Side-chain edits in a minibinder for a mycobacterial prevent-host-death protein

The target is a prevent-host-death family protein from Mycobacterium, possibly a single domain of it. The site is mostly helical and largely nonpolar, with charged residues around its margins.

Target sequence: MRRRDAEDLVLITASRAAQQREAASATSRLFVAMMQHGRGARDLVTEALPDAFPWVAFLSQEEVHEFVDELVATMRAADSIDNPVPVAQVIESWRHTAEVLADPELAAVLAAPSDGDYGRVPPPE

Starting binder, 64 residues: MTEEEREEELEELEYIKWLIKEYENEVKKLEEAEDDGDGIYGPEWQAVIILFNKVEEIIEKREQ

Predicted structure:
Amino acid sequence: MRRRDAEDLVLITASRAAQQREAASATSRLFVAMMQHGRGARDLVTEALPDAFPWVAFLSQEEVHEFVDELVATMRAADSIDNPVPVAQVIESWRHTAEVLADPELAAVLAAPSDGDYGRVPPPE
Amino acid sequence: MTEEEREEELEELEYIKWLIKEYENEVKKLEEAEDDGDGIYGPEWQAVIILFNKVEEIIEKREQ
């Protein structure tokens, strides 16, 4: 089976995997180049961010800036080793953080004093 | 806003638009080589593409 939807197992060829890495590399190079150009690009990205990542609505302004900074840094690092997986992991991790903040009962549990089980990275589900 | 600041803003917007167009051309070539209906991105990377499309839209509105 050469093709699939999300519900089926699929066999991914080495050629498809290489194409996915090339697309991720092109995407990373664009994003990094755009963000390096100036603060105007950062403002545009921040304005556009909710269209791509609607869950940023649950993040503070400072958290949005942290997400963008980590995304840029991770894209640069991941591209240097030709491995796009860390970028997807950063996005997923911030989405989980936003989901926690959107759930007031869970957010109250995680803010409980002195349990020490939580840092800047949300726990795996 | 001074005329110098306005010209610098317009140059920056033009550069960002140019970057996005170069990216679209590069990705279009990759997508044409891969015809499986699912595209070449997972959902997290597809969100980054949506971001670029929105940035381009914002720039076009500002230039009107």

The binder's first helix follows the target from E22 to A41. Its second, reached through a loop, covers target F31, the stretch from L44 to F53, and a patch around M75, V87 and I91. All complexes described here are computer models, so both structures and outcomes are predicted rather than measured. Each trial edits the binder and is compared with the running best, initially the starting design.

Trial 1. I16P changes a first-helix residue lying against target M34 and A41, while E44R replaces a second-helix glutamate touching target A88 and I91, near the like-charged E92. The variant ranks far worse and has no reliable modelled complex. Proline disrupts helical hydrogen bonding and is a plausible cause, although the charge reversal may contribute.

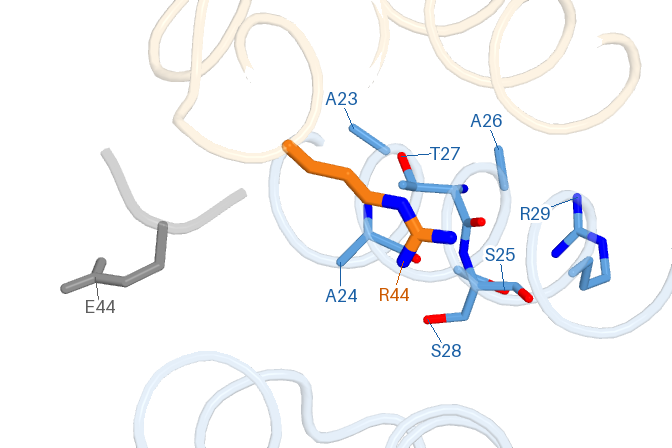
E44R, with the variant laid onto the earlier design's pose near target A23 to R29; the old side chain is gray, the new one orange and target residues blue. Here and below, any dashes link polar atoms that lie close in one sampled model; the text counts only contacts that most of the models share.

Trial 2. A47V and I59W enlarge second-helix residues that touch target A52 and F53, and target L44, respectively. Together they are expected to hurt greatly. No dependable binding arrangement emerges, perhaps because one or both side chains lack room.

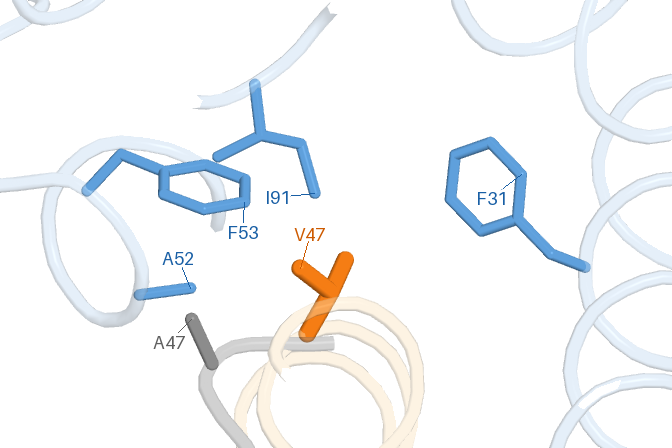
A47V beside target F31, A52, F53 and I91.

Trial 3. L13T and I20A shrink first-helix residues that only graze target L44 and L30, respectively. The result ranks worse. Neither replacement holds a steady target contact, and binder Y23 loses its hydrogen bond to target T27 and its packing against target L30. The original side chains may help position the helix.

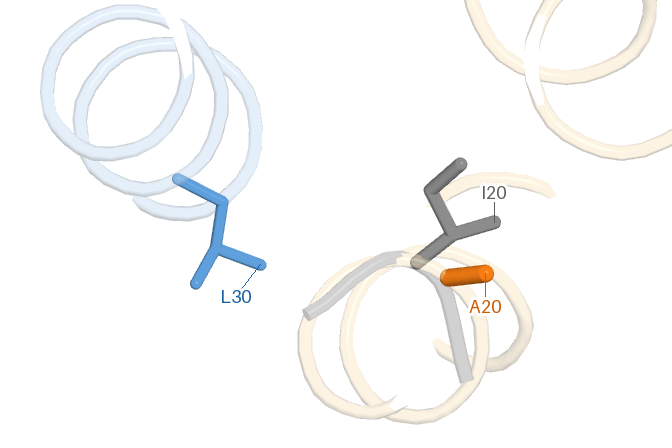
I20A near target L30.

Trial 4. D36L removes a loop aspartate that forms a salt bridge with target R16, and E44Y puts a ring in place of the glutamate beside target A88 and I91. This pair is expected to hurt. L36 merely brushes target Q20, while Y44 hydrogen-bonds to target S28 and rests on M75 and V87. Binder Y23 again loses its bond to target T27, suggesting that the new contacts come with an unfavorable shift.

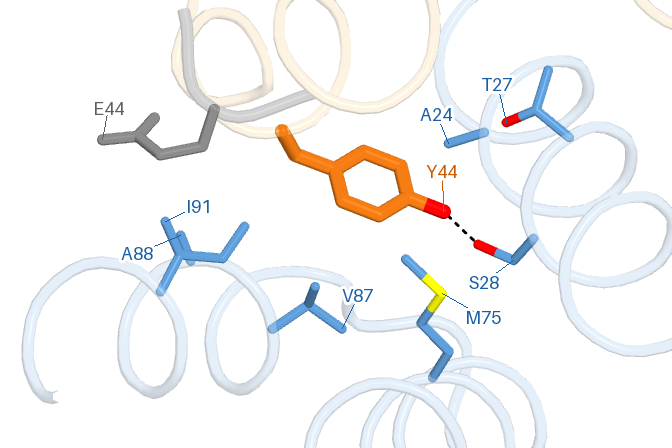
E44Y among target S28, M75, V87, A88 and I91.

Trial 5. I16K introduces a charge where isoleucine meets target M34 and A41, and E44L removes one beside target A88 and I91. The design ranks far worse, with no trustworthy placement on the target. As in trial 1, losing the nonpolar packing of I16 could be responsible, but position 44 changes both times.

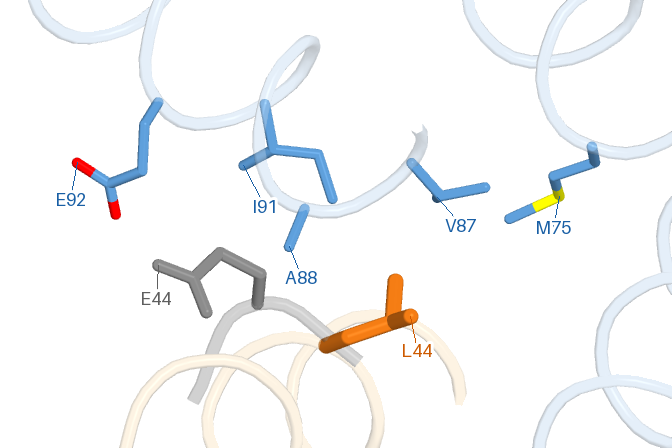
E44L near target V87, A88, I91 and E92.

Trial 6. E44M replaces the same glutamate, and I58N makes polar a second-helix residue nestled against target L44, E47 and A48. The edits are expected to hurt. M44 keeps the contacts with target A88 and I91, whereas N58 scarcely reaches its neighbors. Weaker nonpolar packing at 58 is a reasonable, though unisolated, explanation.

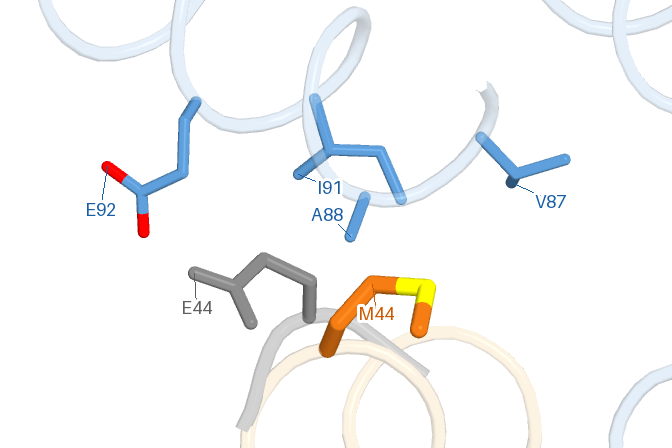
E44M beside target V87, A88, I91 and E92.

Trial 7. Y23L replaces the tyrosine that lies across target A26, T27 and L30 and hydrogen-bonds to T27. E34I, at the end of the same helix, removes a salt bridge to target R16. The variant ranks far worse and cannot be placed with confidence. Neither new side chain can supply its predecessor's polar interaction, which may explain the decline.

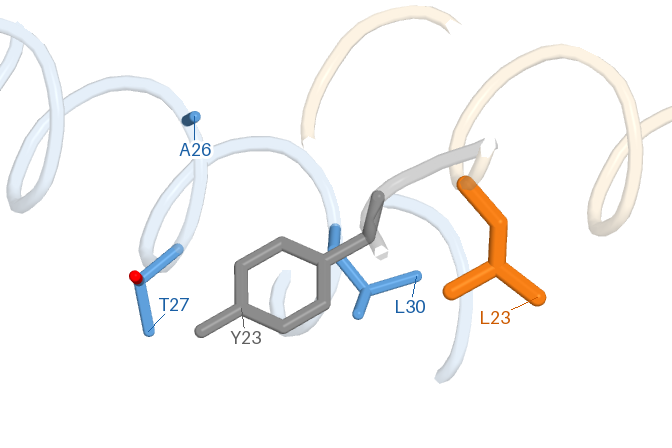
Y23L near target A26, T27 and L30, with the variant laid onto the earlier design's pose.

Trial 8. D36L again removes the aspartate paired with target R16, now alongside W45M, which replaces a tryptophan spanning target A24, T27, M75, P84 and V87. The ranking is essentially unchanged. L36 touches target Q19, M45 retains only target A24 and T27, and binder E34 also loses its salt bridge to target R16. Those bridges therefore seem dispensable, which casts more suspicion on E44Y in trial 4 and Y23L in trial 7.

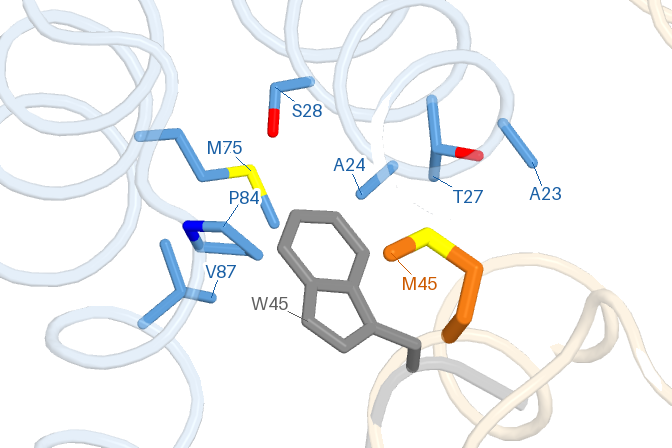
W45M facing target A24, T27, M75, P84 and V87.

Trial 9. W45Y puts a smaller ring in place of that tryptophan, and I49V shortens a second-helix residue with no consistent target contact. The variant ranks better and becomes the running best, carrying both edits forward. Y45 keeps target A24, T27, P84 and V87 but loses M75, while V49 makes no steady contact. Binder E12 and I20 newly touch target G38 and M34, respectively. The helices may settle more favorably, but neither edit can be credited alone.

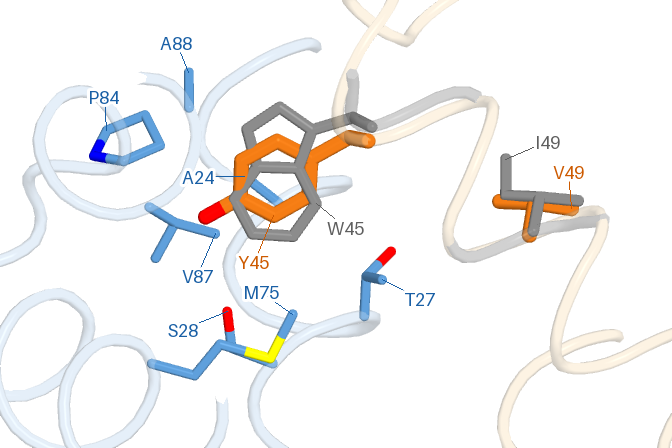
W45Y and I49V, with target A24, T27, S28, M75, P84 and V87.

Trial 10. E34M replaces a glutamate now resting on target Q19, and E44L again changes the one beside target A88 and I91. A large loss of predicted binding follows. M34 of the binder meets target Q20, and its L44 moves to target V87. Binder Y23 loses its hydrogen bond to target T27, and binder E26 its salt bridge to target R29, suggesting a displaced first helix.

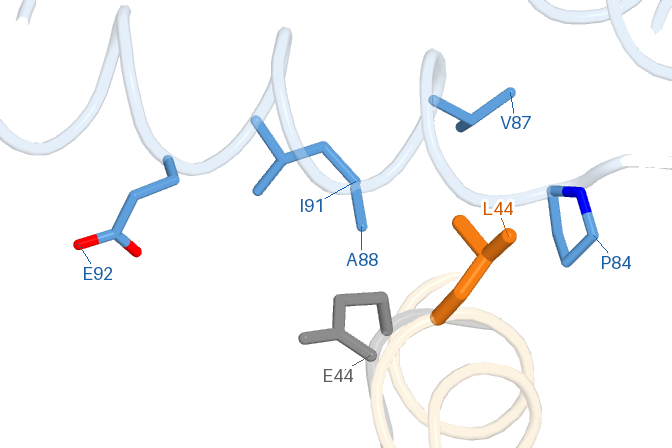
E44L near target P84, V87, A88, I91 and E92.

Trial 11. D38Q neutralizes a loop aspartate paired with target R16, while E44S shortens the glutamate touching target A88 and I91. The design ranks about level with the running best and is not kept. Q38 only skims target R16, and S44 preserves both packing contacts. Removing the like charge near target E92 brings no evident benefit in this combination.

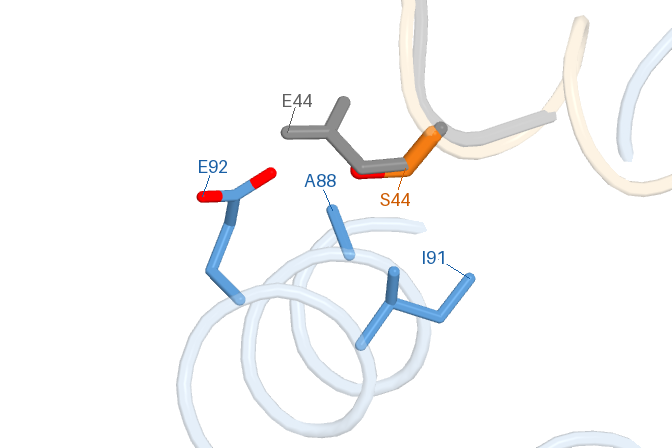
E44S beside target A88, I91 and E92.

Trial 12. L19M changes a first-helix leucine touching target L30, A33 and M34, and Y41L changes a loop tyrosine resting on target A23. The pair is expected to help, and both edits join the running best. M19 lies against target M34 and H37, while L41 covers target A23 and A24, although binder I16 and I20 lose contact with target M34. Flexible methionine may follow the helix surface better, or leucine may suit the alanine patch; their effects are not separated.

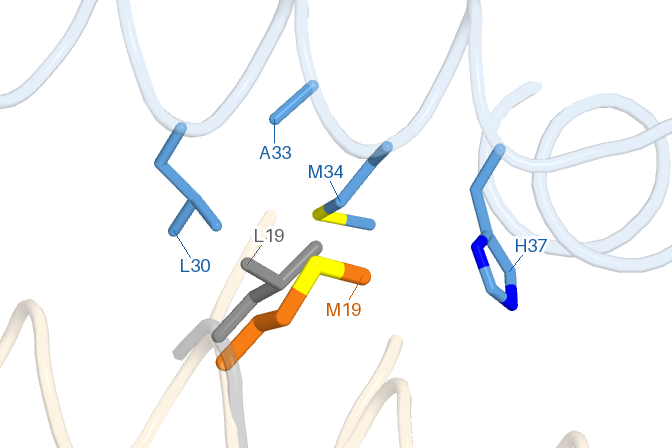
L19M beside target L30, A33, M34 and H37.

Trial 13. E11R reverses a first-helix charge with no regular target partner, and V55I enlarges a second-helix valine touching target M34, L44 and V45. The ranking hardly moves, so the running best stands. R11 finds no steady partner and I55 keeps the same neighbors. Binder M19 and L51 lose target M34 and V45, respectively, so the extra bulk may simply redistribute packing.

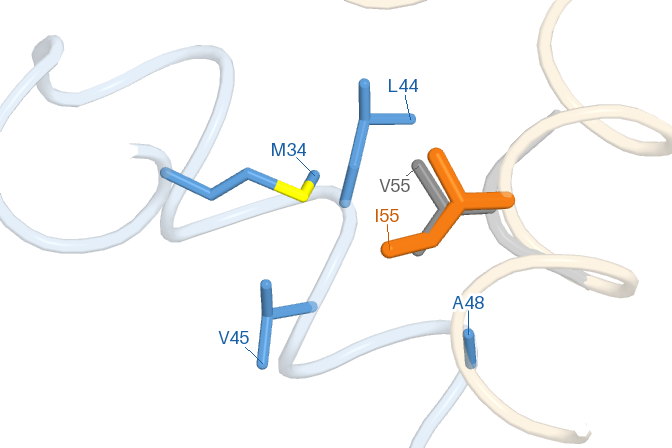
V55I among target M34, L44, V45 and A48.

Trial 14. Y23T shortens the tyrosine bonded to target T27 and lying on A26 and L30, while E34N replaces a glutamate now barely reaching target Q19. This variant ranks worse. N34 touches target R16, and T23 keeps target A26 and L30 but loses T27 entirely. Threonine's hydroxyl probably cannot reach as far, consistent with trial 7 in favoring tyrosine.

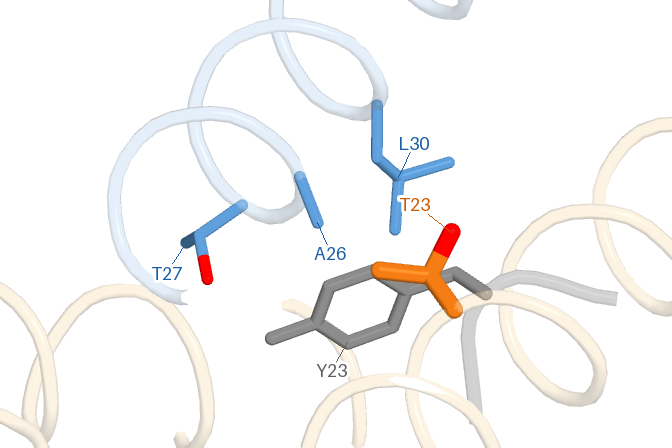
Y23T near target A26, T27 and L30.

Trial 15. L41I alters the loop residue covering target A23 and A24. Y45W restores tryptophan where tyrosine touches target A24, T27, P84 and V87 and now hydrogen-bonds to S28. The outcome is roughly a tie, and neither edit is retained. I41 lightly brushes target A23 and T27, while W45 regains target M75 and touches S28 without the hydrogen bond. Either ring appears acceptable, unless the edits offset each other.

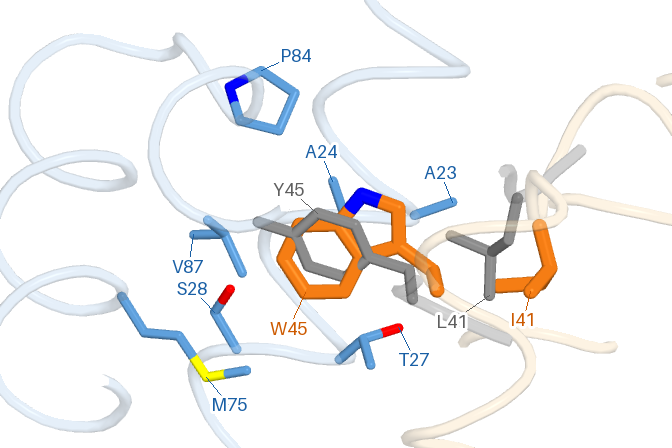
Y45W and L41I, with target A23, A24, T27, S28, M75, P84 and V87.

Trial 16. L51W enlarges a second-helix leucine surrounded by target F31, V45, A48, L49 and A52, and V55A trims the valine touching target M34, L44 and V45. The combination is expected to hurt severely. W51 additionally reaches target F53 and L71 and hydrogen-bonds to the backbone of target V45, but A55 retains only target L44. Crowding at 51, a cavity at 55, or both could outweigh the added contacts.

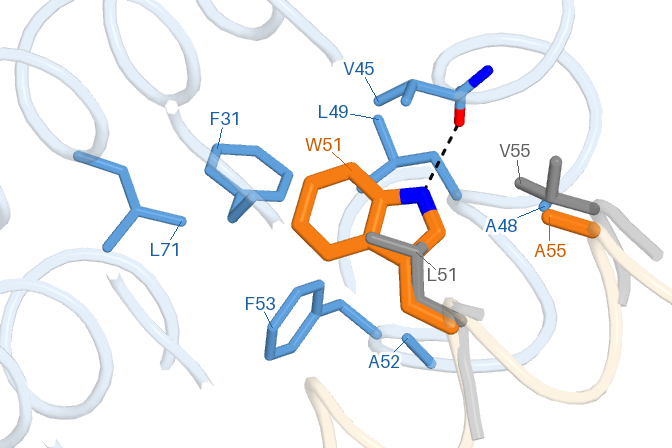
L51W and V55A among target F31, V45, A48, L49, A52, F53 and L71.

Trial 17. M19F stiffens the side chain lying on target M34 and H37, and F52H makes more polar a second-helix ring set against target T27, L30, F31 and M34. The design ranks far worse, and its modelled arrangement is unreliable. Histidine may be poorly suited to this greasy surface, though phenylalanine at 19 could also clash.

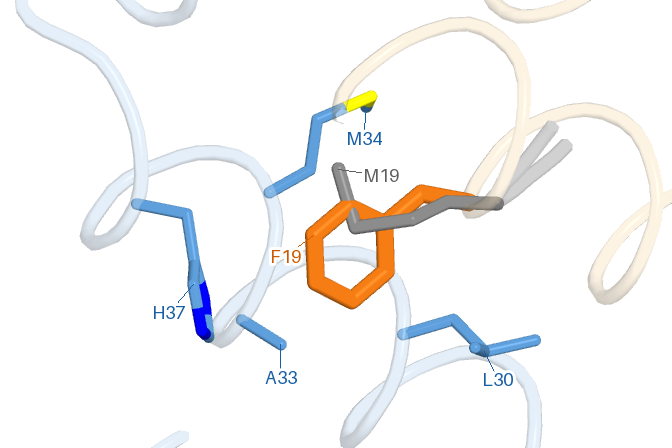
M19F near target L30, A33, M34 and H37.

The overall best is the design from trial 12, carrying L19M, Y41L, W45Y and I49V. It ranks far better than the start, and its interface is predicted with confidence.

Final binder: MTEEEREEELEELEYIKWMIKEYENEVKKLEEAEDDGDGILGPEYQAVVILFNKVEEIIEKREQ

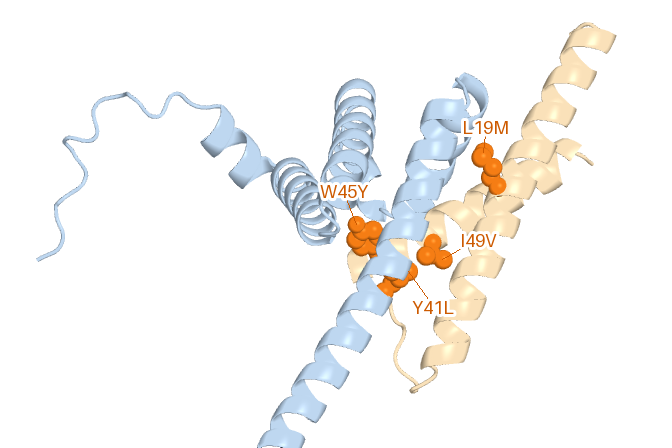
The final complex, with the target pale blue, the binder pale orange and side chains that differ from the start as orange spheres.

The predictions favor a well-fitted nonpolar center, though paired edits leave each position's share uncertain. On the binder's second helix, this means leucine at 51 and phenylalanine at 52 around target F31, valine or isoleucine at 55, and isoleucine at 58 against target L44. Position 45 accepts tyrosine or tryptophan, and apparently methionine, over target A24 and T27. On the first helix, the favored residues are isoleucine at 16, methionine at 19 and especially tyrosine at 23, whose hydrogen bond to target T27 is missing from several lower-ranked designs. The best design also has leucine at loop position 41 and salt bridges from binder E26, K54 and R62 to target R29, D51 and E47, which no trial edits directly. Bridges to target R16 appear optional.

The models argue against proline or charge at binder position 16, polar residues at 52 and 58, shrinking 13, 20 or 55, and added bulk at 47, 51 or 59. At 44, glutamate or serine looks safer than arginine or a large nonpolar side chain. Extra contacts appear to be worth little if they disturb how the two helices sit on the target.